Editing a Nanobody Against a Tsi6 Family Immunity Protein, Step by Step

The target was a Tsi6 family immunity protein from Vandammella animalimorsus, possibly one domain of the full sequence. The binder was a nanobody of 124 residues. Both chains are numbered sequentially from their first residue, not by an antibody scheme.

Target sequence: MIIEDLLTAIAKAKEMTEFRLNVNRNYGVYIHAKEQLENMQDAVAGKISIDGLVIDIGIMAVKELEASDPEYADALSLAAYLFKQWFSRMS

Starting design: EVQLVESGGGLVQPGGSLRLSCAASGRSISTVGMGWYRQAPGKGRELVAGIIGTEGITGYADSVKGRFTISRDNAKNTLYLQMNSLRPEDTAVYYCAFENFRRSSTTIDVDFYWGQGTLVTVSS

No one has measured binding here: the structures and the outcomes below were all computed.

The starting design sat on a largely helical face of the target, and its CDR3 did most of the work. The binder's E99 formed a salt bridge with the target's R20 and packed on M16, while F101 lay against M16, E71 and D74. R103 paired with D74, and D109 and D111 both paired with K12. I108 packed on D74, A75 and L78, and V110 on K12 and M16. From CDR1, R27 formed a salt bridge with E71. From CDR2, I52 packed on F19, R20, V23 and Y30, and T54 hydrogen-bonded to S68. L47, in the framework, packed on N22, and F112 on F19.

Each step below edited the parent sequence, meaning the best design so far. To practice, guess each outcome from the first sentences of its paragraph.

Step 1. The edits were G35S in CDR1 and G53S in CDR2. G35 made only slight contact with the target's F19, and G53 only slight contact with S68 and D69. What happened to predicted binding with G35S and G53S was that it went down, by a large margin, so the parent sequence stayed as it was. The model gave no reliable placement for this variant, so contacts can't explain the drop.

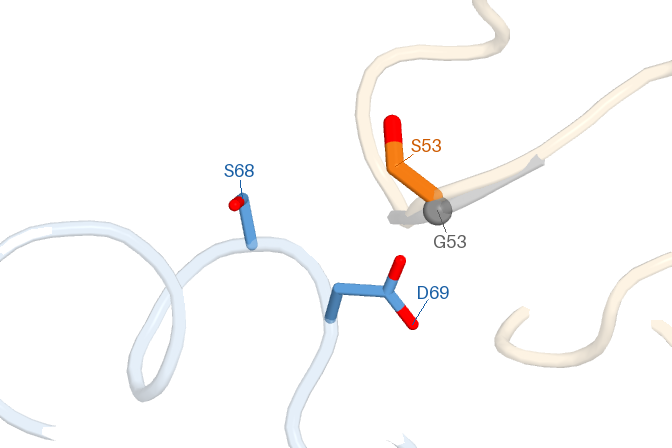
Close-up of G53S beside the target's S68 and D69, with the old side chain in gray, the new one in orange and the target's residues in blue. The close-ups each come from a single predicted structure, whose polar contacts are dashed; some don't hold up in repeat predictions, and the text doesn't count them.

Step 2. Next came G50R in CDR2 and D109H in CDR3. G50 just grazed the target's V23, while D109 held its salt bridge with K12. So here's the deal with the G50R and D109H variant: it was predicted to bind the target far worse, and it was dropped. Again no pose could be trusted. One plausible factor is that histidine can't supply the negative charge that aspartate offered K12, but G50R changed at the same time.

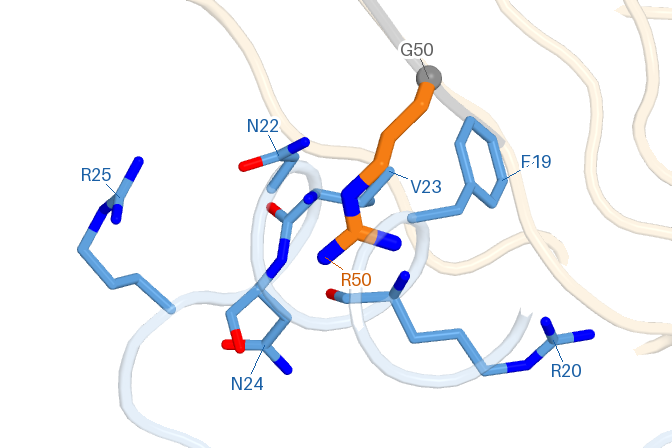
Close-up of G50R, laid onto the earlier design's pose, near the target's F19, R20, N22, V23, N24 and R25.

Step 3. This step paired G35F in CDR1 with D111W in CDR3. G35 had its slight contact with F19, and D111 its salt bridge with K12. For this variant, predicted target affinity versus the parent sequence was lower, so the parent stayed. F35 packed on V23, but W111 found no lasting contact and the K12 salt bridge was gone. E99 also stopped packing on M16. New contacts elsewhere, including a salt bridge from the binder's D62 to the target's R25, evidently didn't compensate. Losing a charge pair may have contributed.

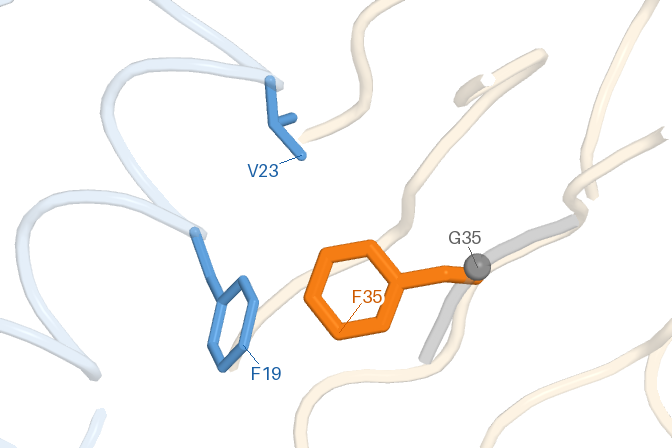
Close-up of G35F with the target's F19 and V23.

Step 4. Both edits fell in CDR3: F101Y and T106L. F101 packed on the target's M16, E71 and D74, and T106 only brushed L78. Applied to the parent sequence, F101Y with T106L was predicted to favor binding, and the pair was carried forward. Y101 kept the old packing, added A75 and hydrogen-bonded to D74. L106 packed on Y81 and L82, a likely benefit of a larger, greasier side chain. D111 lost its salt bridge with K12, yet the prediction still improved. The two edits can't be credited separately.

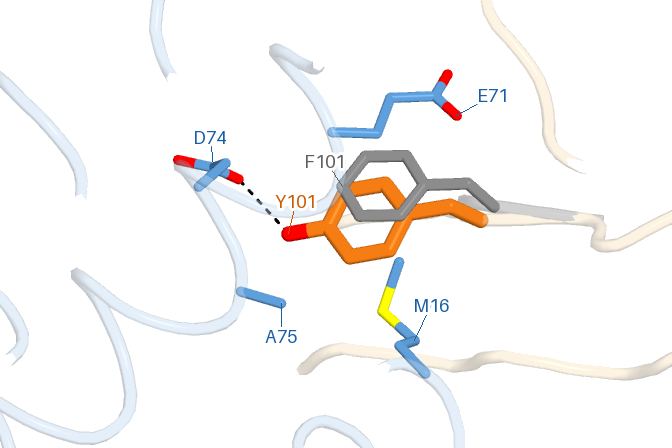
Close-up of F101Y with the target's M16, E71, D74 and A75.

Step 5. The edits were G33A in CDR1 and I57V in CDR2. G33 made slight contact with the target's F19, and I57 with V23 and N24. Modelled on the target, this variant associated more readily than the parent sequence, and it became the new parent. A33 now packed on F19, as did the binder's Y37, while V57 still only skimmed V23. The small nonpolar group added by alanine probably suited the aromatic F19, though I57V can't be ruled out as a contributor.

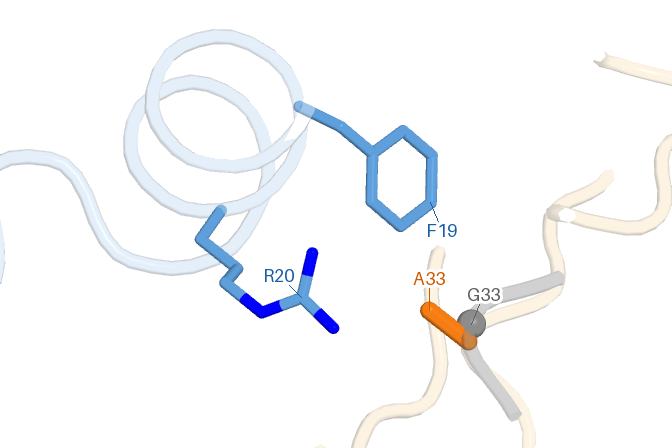
Close-up of G33A with the target's F19 and R20.

Step 6. In CDR3, E99S and R103I were tried together. E99 packed on M16 and held a salt bridge with R20; R103 packed on D74 and L78 and held a salt bridge with D74. Regarding the target, the E99S and R103I variant was predicted to be a much worse binder than the parent sequence, and it was set aside. S99 made only slight contact with E71. I103 still packed on D74 and L78, but neither new residue could form a salt bridge. That double loss of charge pairing is the likeliest reason.

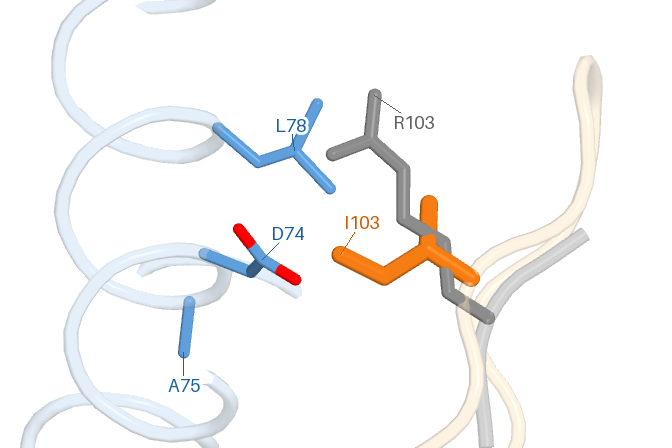
Close-up of R103I with the target's D74, A75 and L78.

Step 7. Two CDR1 edits followed: S28T and V32L. Neither S28 nor V32 had a steady contact with the target. What happened to predicted binding with S28T and V32L was that it went up, and both edits were kept. T28 still touched nothing, and L32 came only lightly against E71. Nearby, L47 gained packing on F19 while Y37 lost it, and R103 kept its salt bridge with D74 but not its packing there. These small shifts don't clearly explain the gain.

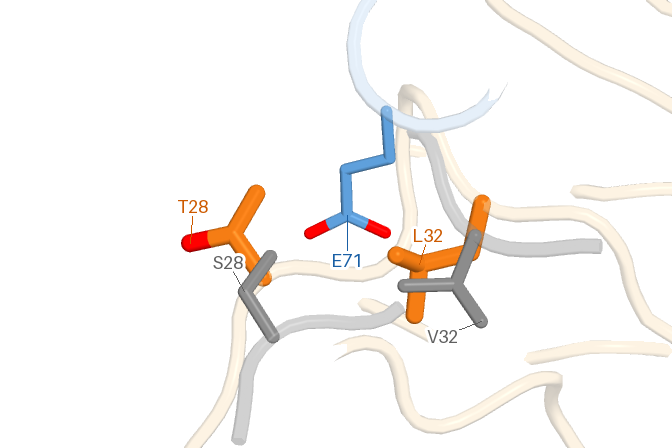
Close-up of V32L and S28T with the target's E71.

Step 8. The edits were T31D in CDR1 and Y101R in CDR3. T31 packed on the target's P70; Y101 packed on M16, E71, D74 and A75 and hydrogen-bonded to D74. So here's the deal with the T31D and Y101R variant: it was predicted to bind the target far worse, and the parent sequence stood. D31 lost P70. R101 made salt bridges with E71 and D74 but no longer packed on M16 or A75. The new charge pairs perhaps couldn't replace the aromatic packing, though T31D may share the blame.

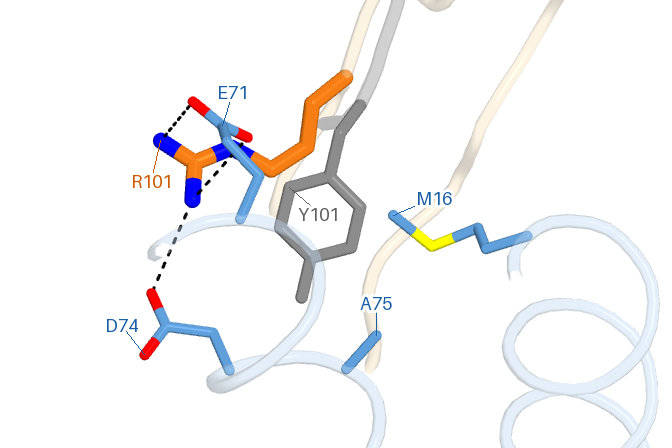
Close-up of Y101R with the target's M16, E71, D74 and A75.

Step 9. This step tested R103K and L106H in CDR3. R103 held its salt bridge with D74 and packed on L78, and L106 packed on L82. For this variant, predicted target affinity versus the parent sequence was lower, so neither edit was kept. K103 preserved the salt bridge but lost L78. H106 made only glancing contact with D5, L78 and L82. Histidine is more polar than leucine, which may suit this greasy patch less well.

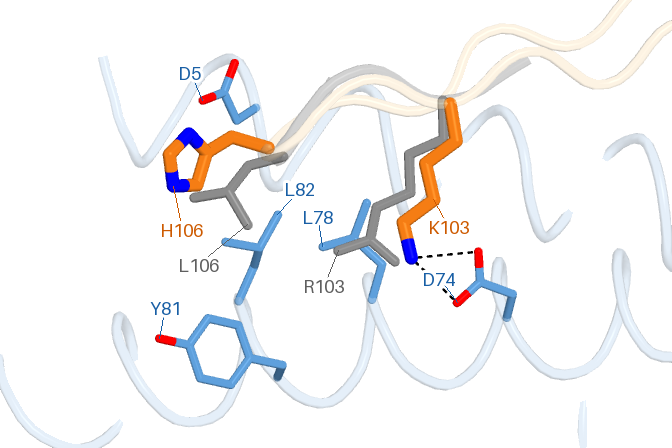
Close-up of L106H and R103K with the target's D5, D74, L78, Y81 and L82.

Step 10. E99Q and Y101W were introduced into CDR3. E99 packed on M16 and paired with R20, while Y101 had its packing on M16, E71, D74 and A75 and its hydrogen bond to D74. Applied to the parent sequence, E99Q with Y101W was predicted to disfavor binding strongly, and it was rejected. Q99 hydrogen-bonded to R20 and to the backbone of E15, and packed on M16 and F19. W101 lost A75 and the hydrogen bond. Glutamine is uncharged, so the lost salt bridge may have mattered more than the contacts gained.

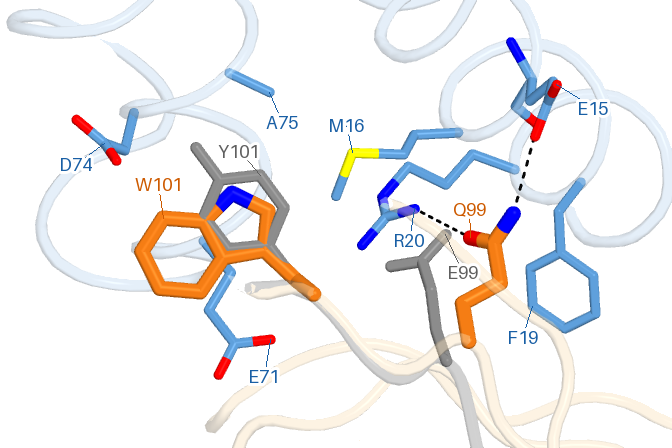
Close-up of Y101W and E99Q with the target's E15, M16, F19, R20, E71, D74 and A75.

Step 11. The edits were L32N in CDR1 and G59K in CDR2. L32 lay lightly against E71, and G59 lightly against V23. Modelled on the target, this variant associated far less readily than the parent sequence, which stayed in place. N32 did hydrogen-bond to E71, and K59 packed on V23, but L47 lost its packing on F19. The added contacts don't account for so large a drop; the bulk of lysine in place of glycine may have disturbed the fit.

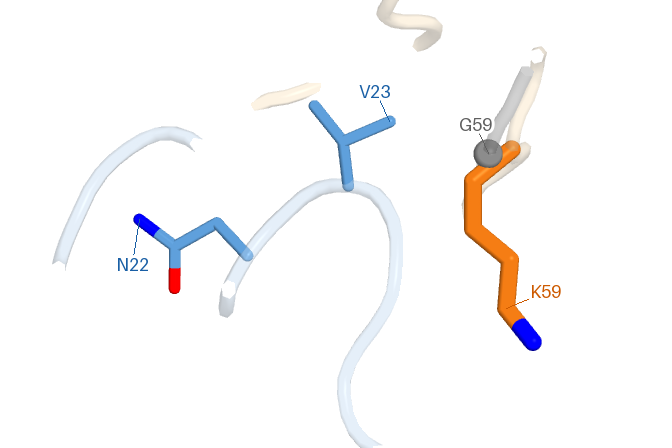
Close-up of G59K with the target's N22 and V23.

Step 12. T58N in CDR2 was combined with V110A in CDR3. T58 only skimmed V23, while V110 packed on K12 and M16. Regarding the target, the T58N and V110A variant was predicted to be about as good a binder as the parent sequence, so the parent was retained. N58 behaved like T58. The smaller A110 kept M16 but lost K12. D111 regained its salt bridge with K12, though it also came near the like-charged E15, and L106 reached D5. Gains and losses may simply have balanced.

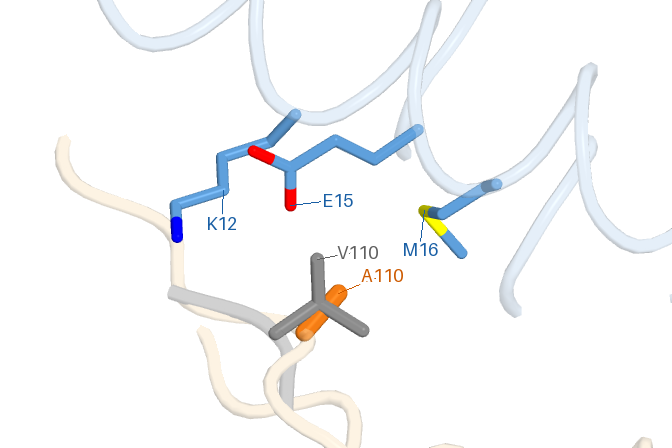
Close-up of V110A with the target's K12, E15 and M16.

Step 13. V57W in CDR2 came with Y101R in CDR3. V57 made slight contact with V23 and N24; Y101 had the same packing and hydrogen bond as before. What happened to predicted binding with V57W and Y101R was that it went down sharply, and the parent sequence remained. W57 packed on Y27. R101 made salt bridges with E71 and D74 but again lost M16 and A75, and T31 lost P70. As in step 8, charge pairs apparently failed to replace the ring's packing, though W57 may also have hurt.

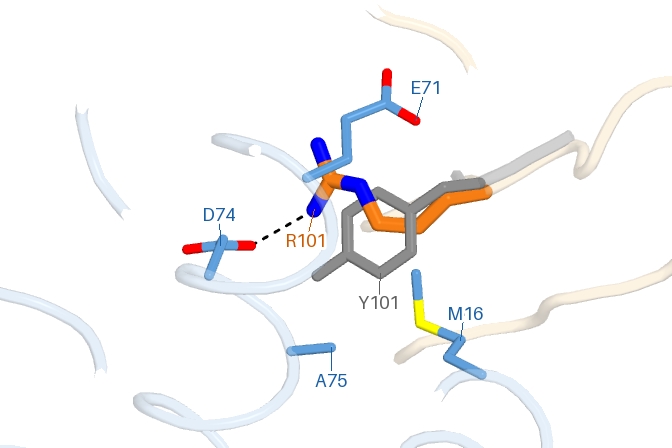
Close-up of Y101R, here made alongside V57W, with the target's M16, E71, D74 and A75.

Step 14. The edits were V57I in CDR2 and Y101F in CDR3, starting from those same contacts. So here's the deal with the V57I and Y101F variant: it was predicted to bind the target about the same, and the parent sequence was kept. I57 made light contact with V23, N24, Y27 and Y30. F101 kept all of the packing on M16, E71, D74 and A75 but lost the hydrogen bond to D74. The ring's packing may therefore count for more than that hydrogen bond.

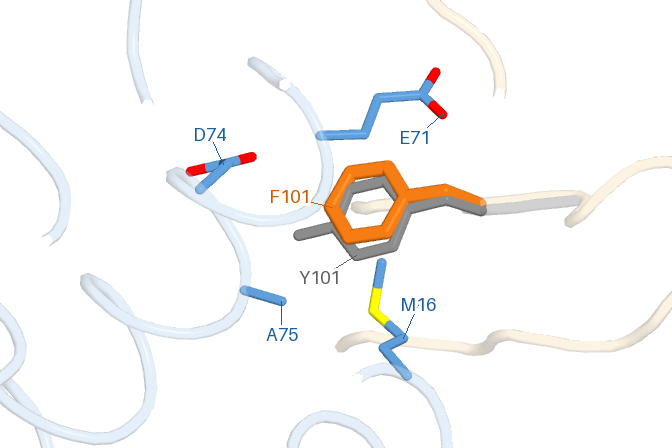
Close-up of Y101F with the target's M16, E71, D74 and A75.

Step 15. T31S in CDR1 was tried with G50L in CDR2. T31 packed on P70, and G50 barely met V23. For this variant, predicted target affinity versus the parent sequence was lower, and the parent held. S31 still packed on P70. L50 packed on F19, N22 and V23, while L47 lost F19. The larger side chain possibly crowded its neighbor, costing more than it added.

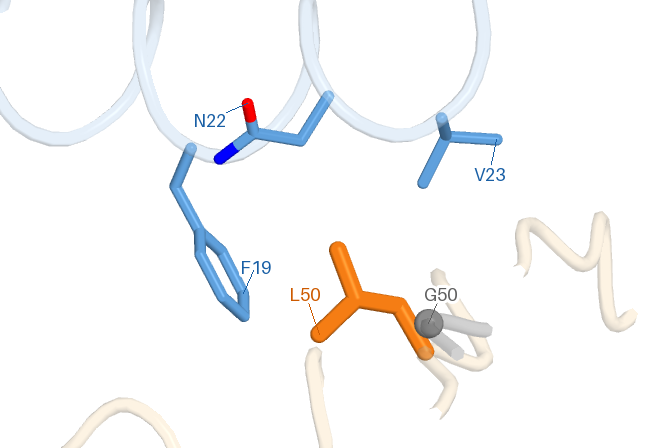
Close-up of G50L with the target's F19, N22 and V23.

Step 16. The edits were G59T in CDR2 and T107L in CDR3. G59 was lightly placed against V23, and T107 hydrogen-bonded to D5. Applied to the parent sequence, G59T with T107L was predicted to disfavor binding, and the parent was unchanged. T59 packed on V23 and I52 on F19, but T54 lost its hydrogen bond to the backbone of S68. L107 only grazed D5; its nonpolar side chain can't hydrogen-bond, which may be part of the cost.

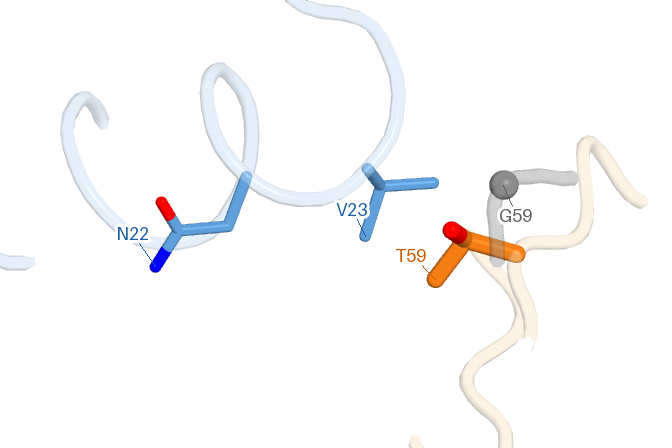
Close-up of G59T with the target's N22 and V23.

The best design overall was the one that emerged from step 7, carrying F101Y, T106L, G33A, I57V, S28T and V32L. It was predicted to bind far better than the starting design, with a confidently modelled interface.

Final design: EVQLVESGGGLVQPGGSLRLSCAASGRTISTLAMGWYRQAPGKGRELVAGIIGTEGVTGYADSVKGRFTISRDNAKNTLYLQMNSLRPEDTAVYYCAFENYRRSSLTIDVDFYWGQGTLVTVSS

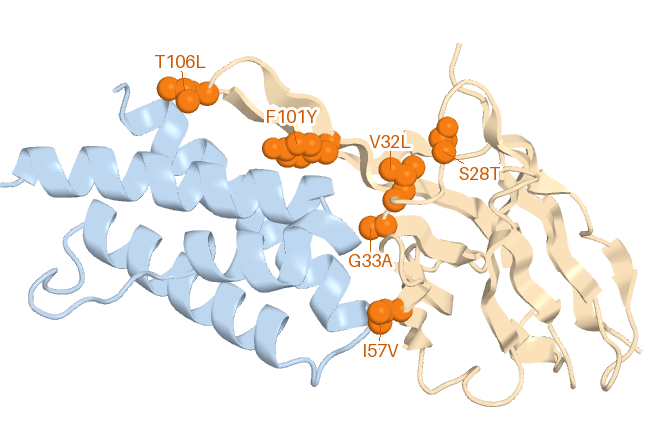
The whole final complex, target pale blue and binder pale orange, with the side chains that differ from the start shown as orange spheres.

What does this target want from a binder? The predictions favor a CDR3 that combines charge with greasy packing. At position 99 they favor a negative charge facing the target's R20: both edits that removed it fell far behind, though each had a partner. At 103 they favor arginine, which pairs with D74 and packs on L78; lysine kept the charge pair and still came with a loss. At 101 they favor a tyrosine or phenylalanine ring against M16, E71, D74 and A75. Arginine there did badly twice, and tryptophan did badly alongside E99Q.

Leucine at 106 looks better suited to the patch around L82 than threonine or histidine, although it was never tested alone. Keeping T107 near D5 and D109 near K12 seems prudent, on the evidence of one paired edit each. The salt bridge from D111 to K12 looks less essential, since it came and went without tracking the outcome.

Around F19 and V23, the predictions favor a close, compact fit. Alanine at 33 accompanied a gain, but every side chain tried at the glycines 35, 50, 53 and 59 came with a loss, even where it added contacts. Avoid filling those positions simply because there seems to be room, and avoid trading the ring at 101 for charge.